# Side-chain chemistry at the interface between a minibinder and a plant RRM domain

A site built from strands, helices and loops poses a mixed chemical problem: a partner must cover nonpolar side chains while replacing the hydrogen bonds that polar groups otherwise make with water. The target here is an RRM domain-containing protein from flowering plants (Mesangiospermae), and its partner is a 64-residue minibinder. All structures and binding changes below are computed rather than measured.

Target sequence: MLLLYSVSSLVSQLDVKGFFESACGEVSRLRLLGDHVHSTRIAFVEFVMAESAIMALGCSGLIMGTLPVRVSPSKTPVRPPVPRPMMQ

Starting binder: MSLEEAIAIIRKNGGRVRVIIIPEAAIKKGLSKSEREYWERLLREDGIDEDDVRDVIKELMEEQ

The predicted pose of the binder on its target:
Amino acid sequence: MLLLYSVSSLVSQLDVKGFFESACGEVSRLRLLGDHVHSTRIAFVEFVMAESAIMALGCSGLIMGTLPVRVSPSKTPVRPPVPRPMMQ
Amino acid sequence: MSLEEAIAIIRKNGGRVRVIIIPEAAIKKGLSKSEREYWERLLREDGIDEDDVRDVIKELMEEQ
Repeated sequence: MLLLYSVSSLVSQLDVKGFFESACGEVSRLRLLGDHVHSTRIAFVEFVMAESAIMALGCSGLIMGTLPVRVSPSKTPVRPPVPRPMMQ
Repeated sequence: MSLEEAIAIIRKNGGRVRVIIIPEAAIKKGLSKSEREYWERLLREDGIDEDDVRDVIKELMEEQ
């Protein structure tokens, strides 16, 4: 039970991608930040079509699985998920 | 931010959004100081634009 709860509370890239593709349109890139220790996860999502991202604004306040989402525009390019050491 | 402002940003950025996924209890309570510091550091280390970092922290610290 506790392990299933922990897994259920963890949002995966597939969860985010599936949700937004089914509601809005094809996702070209996605980066999901955070971990299961913290209650919040933050994703940066790039859609193939800008119109899909505009539709995603309308998803703000909806529930993905059991968790509400807030959607806002981003000025940050989405990068492939790559571990980054602190070298800067 | 108004819807028109948000749309204008998206048209300029080519289709990028930021999604915050937060349990309802945490929304009502707000973000702890340690969690704020965690996200500030994580976002900056990931190379997130400072405007986005500021907006994320503001959203996480404010209950709506």

Each trial makes two substitutions in the binder and is compared with the working design, the best sequence up to that point.

## Trial 1: V to Q at position 19, W to L at position 39

Introduce Q19 and L39, and the prediction is a decline in binding. On the binder's strand, Q19 keeps target F20 and V69 but loses V71. In helix 3, L39 retains only T40 of the target patch that tryptophan covers. Burying a polar amide and removing a broad ring may both be costly. The starting design stays.

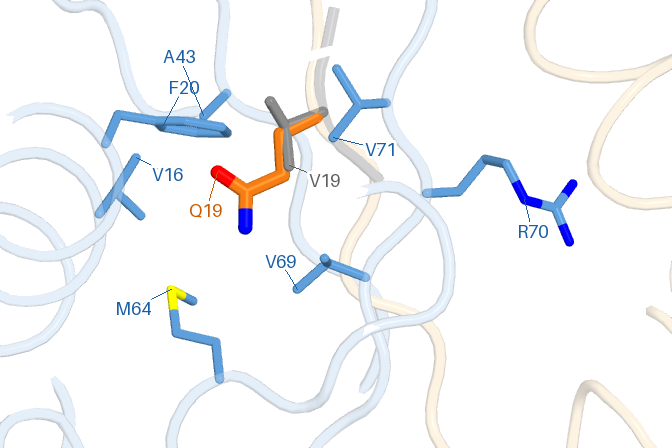
V to Q at position 19 near target F20, V69 and V71, with the old side chain gray, the new one orange and target residues blue. In every panel, a dashed line is a polar contact in that particular model; the text counts only contacts that most of the models share.

## Trial 2: A to M at position 6, A to H at position 26

Installing M6 and H26 makes predicted binding essentially no different. M6, in helix 1, meets target L57 and P73 as alanine does, while position 26, in helix 2, still only grazes target S39. The added bulk finds no new partner, and neither substitution is kept.

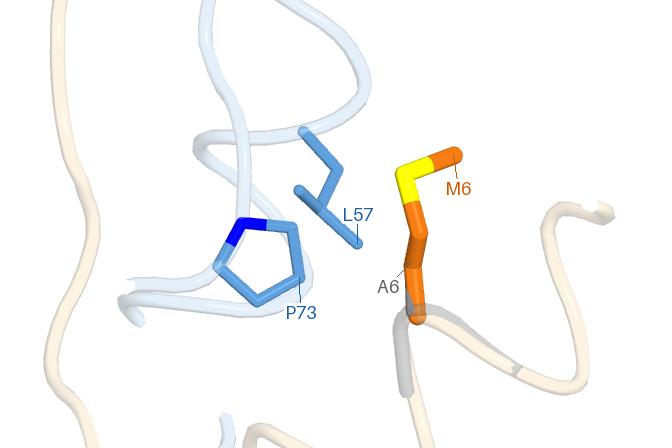
A to M at position 6, beside target L57 and P73.

## Trial 3: M to Q at position 1, D to A at position 46

For the Q1 and A46 variant, the computed strength of binding persists. The N-terminal residue releases target P73. In helix 3, A46 gives up the salt bridge to target R31 but hydrogen-bonds to it through the backbone, which may compensate. The working design is unchanged.

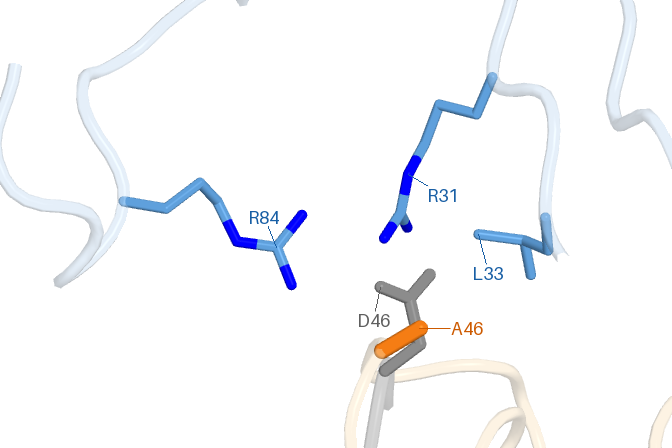
D to A at position 46, with target R31 and L33.

## Trial 4: Y to N at position 38, L to Q at position 60

Introduce N38 and Q60, and no real shift in binding is predicted. N38, in helix 3, loses the ring's contact with target H38, while Q60, in helix 4, gains a hydrogen bond to target T40. Loss and gain may cancel, and the pair is set aside.

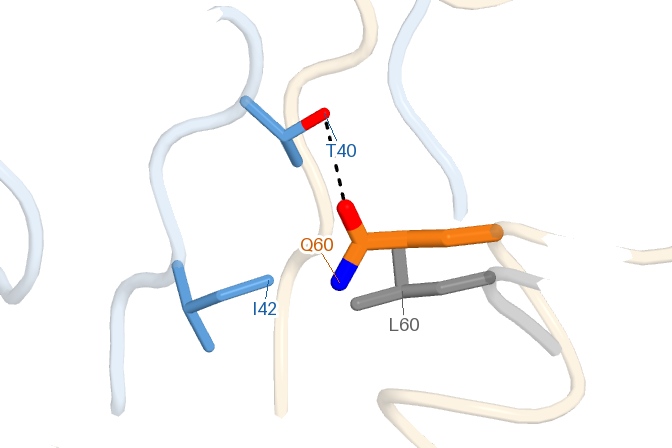
L to Q at position 60, near target T40 and I42.

## Trial 5: M to Y at position 1, E to D at position 62

Placing Y1 and D62 near the binder's termini makes modelled binding weaker. Y1 keeps target P73 and adds a hydrogen bond to target K75; the shorter D62 loses a marginal contact with target R70. A backbone bond from binder I22 to target P68 also disappears, but the contacts offer no clear explanation. Both substitutions are dropped.

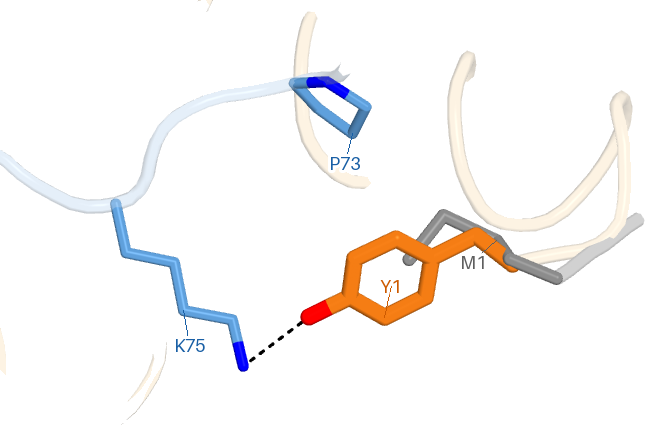
M to Y at position 1, with target P73 and K75.

## Trial 6: A to V at position 26, Y to F at position 38

For the V26 and F38 variant, the predicted strength of binding grows. V26 only brushes target S39 and T40, whereas F38 keeps target H38 and adds D35. Removing the hydroxyl may let the ring settle against this loop, although its effect is not isolated. Both substitutions enter the working design.

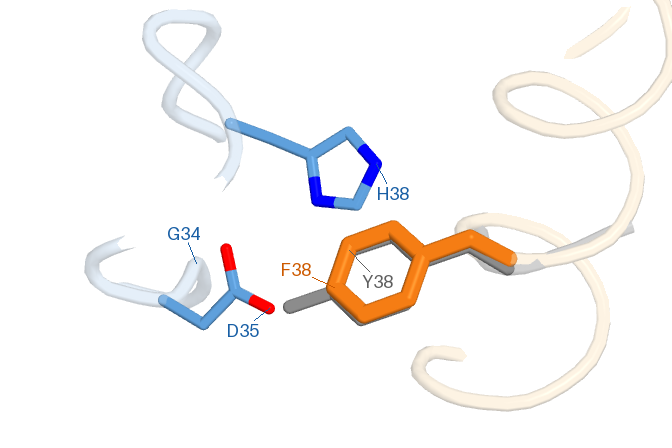
Y to F at position 38, beside target G34, D35 and H38.

## Trial 7: V to S at position 17, L to K at position 42

Introduce S17 and K42, and computed binding declines. On the strand, S17 preserves the backbone bond to target V45 but loses valine's packing against target A53, V71 and S72. In helix 3, K42 scarcely reaches target L33, on which leucine rests. Lost nonpolar contact is the likely cost, and neither is retained.

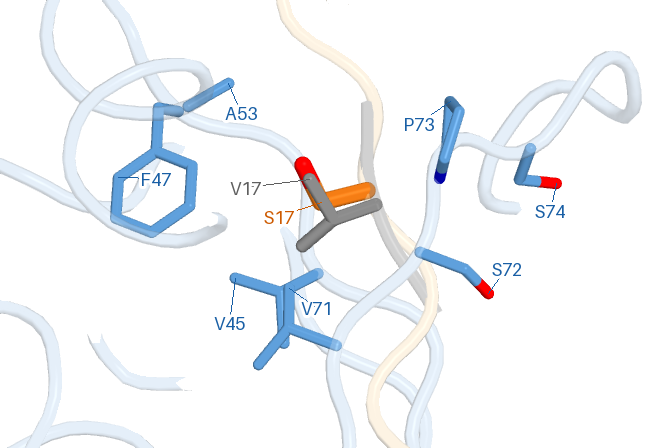
V to S at position 17, among target V45, A53, V71 and S72.

## Trial 8: R to K at position 18, I to L at position 21

Putting K18 and L21 on the strand makes predicted binding stronger. K18 stays against target F44 and adds a hydrogen bond to target S72. L21 keeps target R41, M64 and L67 and reaches V69, although binder V19 loses target V69 and V71. Either new side chain may fit better, and both are carried forward.

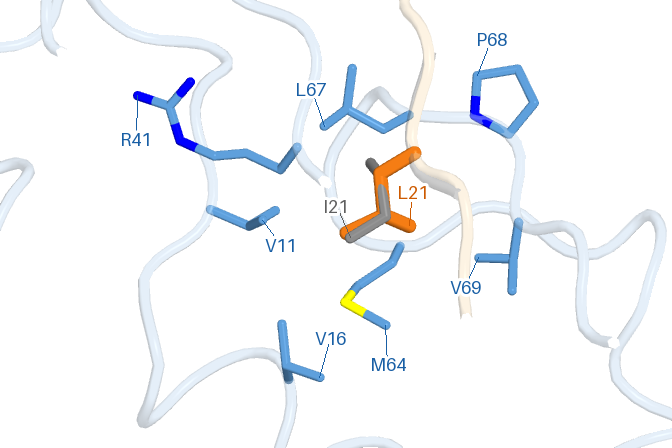
I to L at position 21, among target R41, M64, L67 and V69.

## Trial 9: L to F at position 43, D to E at position 49

For the F43 and E49 variant, the modelled strength of binding shrinks. In helix 3, F43 trades target F44 for L33 and I42. The loop residue E49 keeps aspartate's contacts and adds target P77. Leaving the target's aromatic ring may outweigh these gains. The pair is discarded.

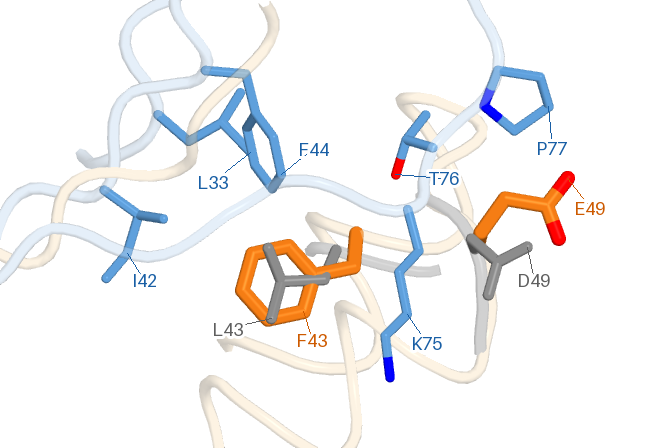
L to F at position 43 and D to E at position 49, with target L33, I42, F44 and K75 through P77.

## Trial 10: E to W at position 24, F to Y at position 38

Introduce W24 and Y38, and the expected result is a decline in binding. W24, in helix 2, touches target P68 as glutamate does. The restored tyrosine loses target D35, again suggesting that the hydroxyl suits this loop poorly, though tryptophan may share the cost. The working design stands.

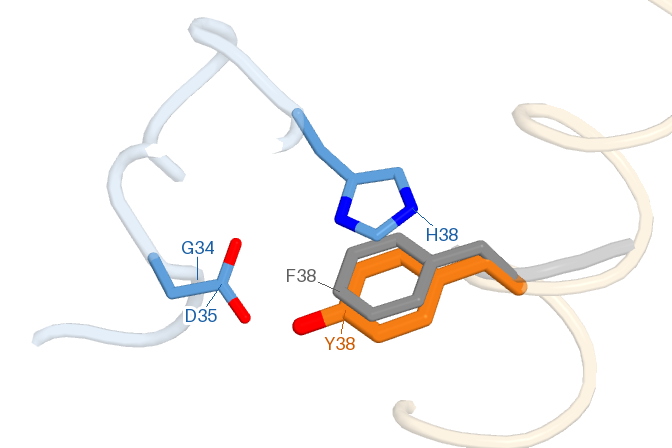
F to Y at position 38, beside target G34, D35 and H38.

## Trial 11: I to R at position 20, I to V at position 48

Combining R20 and V48 makes computed binding weaker. On the strand, R20 keeps its backbone bond and now lies against target I42 and R70, where like charges may repel. In the loop, V48 retains target F44 but exchanges L33 for T76. Neither is adopted.

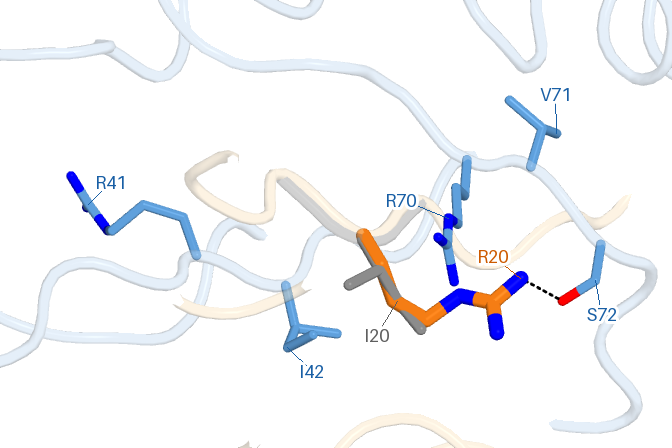
I to R at position 20, near target I42 and R70.

## Trial 12: L to M at position 21, E to R at position 37

For the M21 and R37 variant, predicted binding strength holds about steady. Flexible methionine keeps leucine's partners and adds target V16, I42 and A43, while position 37, in helix 3, has no lasting contact before or after. Wider contact brings no evident benefit, so the working design is unchanged.

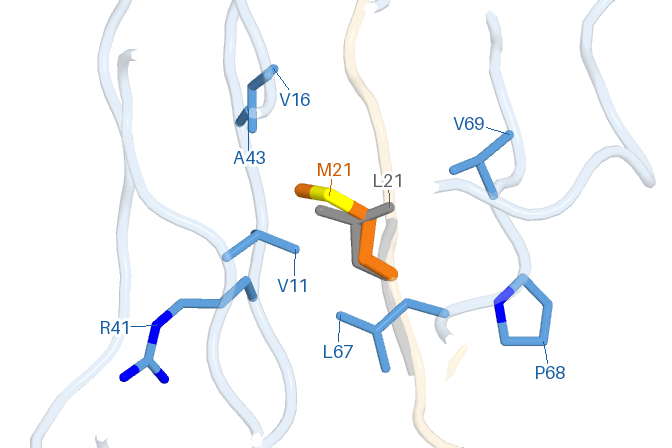
L to M at position 21, among target V16, A43, L67 and V69.

## Trial 13: W to T at position 39, D to A at position 52

Introduce T39 and A52, and predicted binding falls steeply. Threonine cannot span target L33, G34, H38, T40 and I42 as tryptophan does. In helix 4, alanine removes aspartate's hydrogen bonds to target S74, K75 and T76, and binder D49 also lets go of that loop. Either loss could be severe, and both substitutions are rejected.

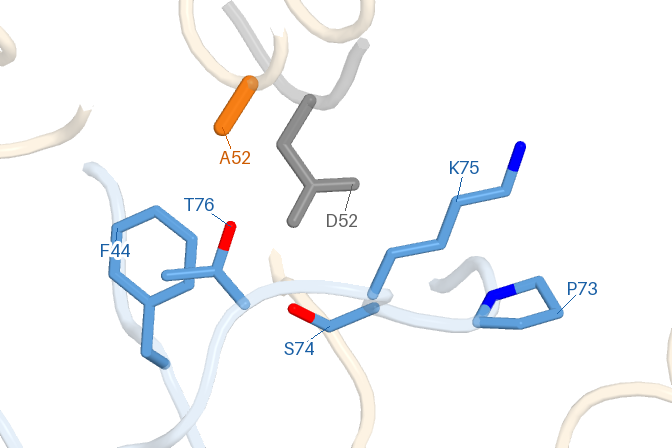
D to A at position 52, with target F44, S74, K75 and T76.

## Trial 14: A to L at position 6, I to W at position 10

Placing L6 and W10 in helix 1 makes modelled binding weaker. L6 loses target L57 and only skims P73; W10 keeps target A50, A53 and P73 but loses I54 and L57. Their combined bulk may unseat the binder's helix from the target's. Neither is kept.

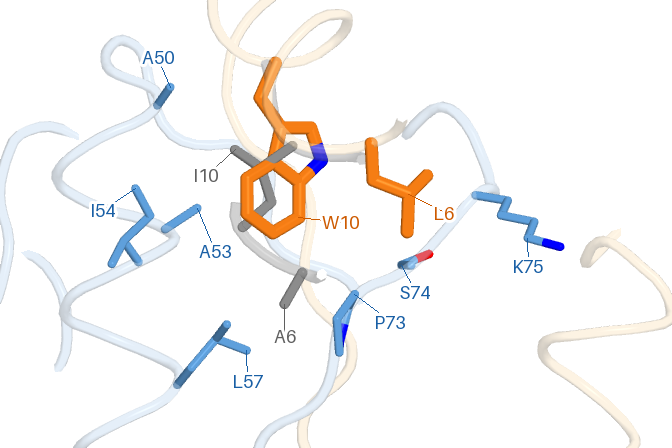
A to L at position 6 and I to W at position 10 near target I54, L57 and P73, with the old binder laid onto the new pose.

## Trial 15: A to V at position 6, D to S at position 52

For the V6 and S52 variant, the computed strength of binding shrinks. V6 preserves alanine's contacts, but S52 loses the hydrogen bonds to target S74 through T76. A short, neutral hydroxyl probably cannot replace the carboxylate, although valine may also contribute. The pair is dropped.

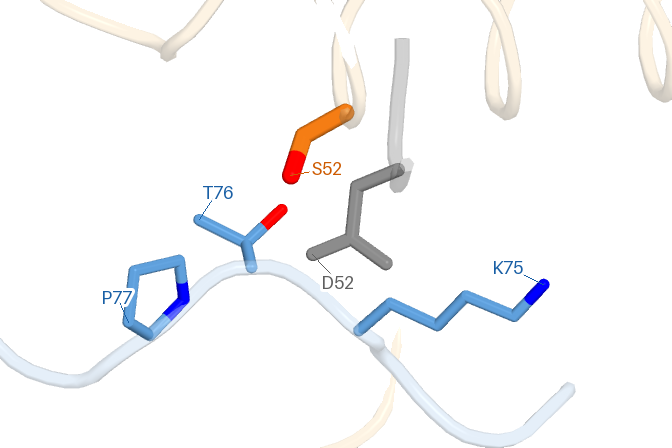
D to S at position 52 near target K75, T76 and P77, with the old binder superimposed on the new pose.

## Trial 16: N to Y at position 13, E to R at position 59

Introduce Y13 and R59, and the prediction is an improvement in binding. In helix 1, Y13 exchanges a hydrogen bond to the backbone of target S74 for packing against target K75. In helix 4, R59 replaces a salt bridge to target R70 with a backbone hydrogen bond, and also bonds to target S72. Binder R16 gains a salt bridge to target E46, so the benefit may be distributed. Both substitutions join the working design.

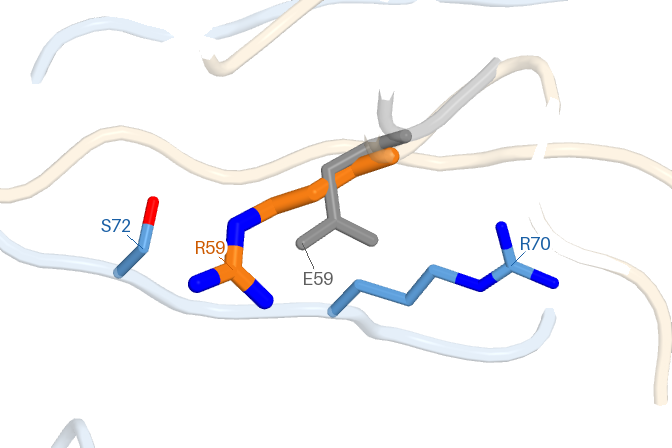
E to R at position 59, with target R70 and S72.

## Trial 17: V to T at position 17, L to I at position 21

Putting T17 and I21 on the strand makes predicted binding far weaker. T17 loses the backbone bond to target V45 and close packing with target A53 and V71. I21 moves its backbone bond from target R41 to A43, suggesting that the strand slips out of register. Since isoleucine pairs with target R41 in the starting design, it is unlikely to cause this alone. Neither is retained.

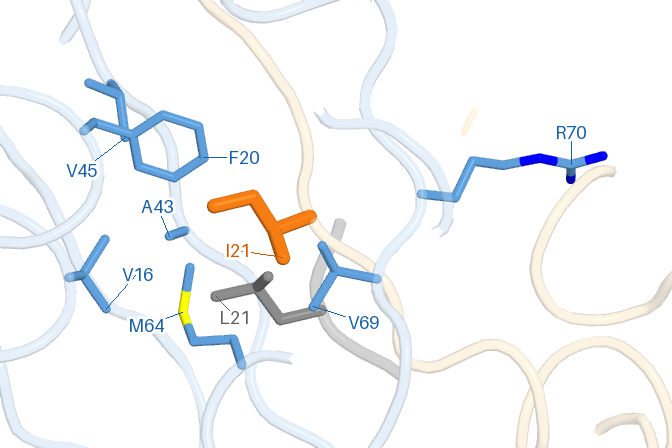
L to I at position 21 near target F20, A43 and V69, with the old binder laid onto the new pose.

## What the target asks of a binder

The best design emerges from trial 16 and is predicted to bind far more strongly than the start, with a confidently modelled interface. It carries Y13, K18, L21, V26, F38 and R59.

Final binder: MSLEEAIAIIRKYGGRVKVILIPEAVIKKGLSKSEREFWERLLREDGIDEDDVRDVIKRLMEEQ

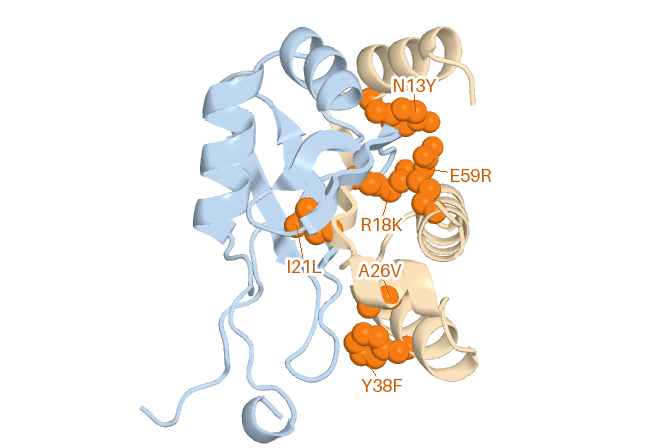
The final complex, with the target pale blue, the binder pale orange and side chains that differ from the start as orange spheres.

The predictions favor a binder strand, positions 17 to 21, that pairs with target backbone on both sides and presents nonpolar side chains: valine at 17 and 19, and leucine or methionine at 21. Lysine suits position 18. Around the strand, they favor isoleucine at 10 against the target helix, phenylalanine at 38 and tryptophan at 39 over the target's L33 to I42 segment, leucine at 43 against target F44, and aspartate at 52 for the target's S74 to T76 loop. Tyrosine at 13 and arginine at 59 are favored together.

Because every substitution comes paired, these assignments remain inferences. Within that limit, the predictions disfavor polar residues at binder positions 17 and 19, arginine at 20, bulky rings at 10 and 43, smaller side chains at 39 and removal of the carboxylate at 52.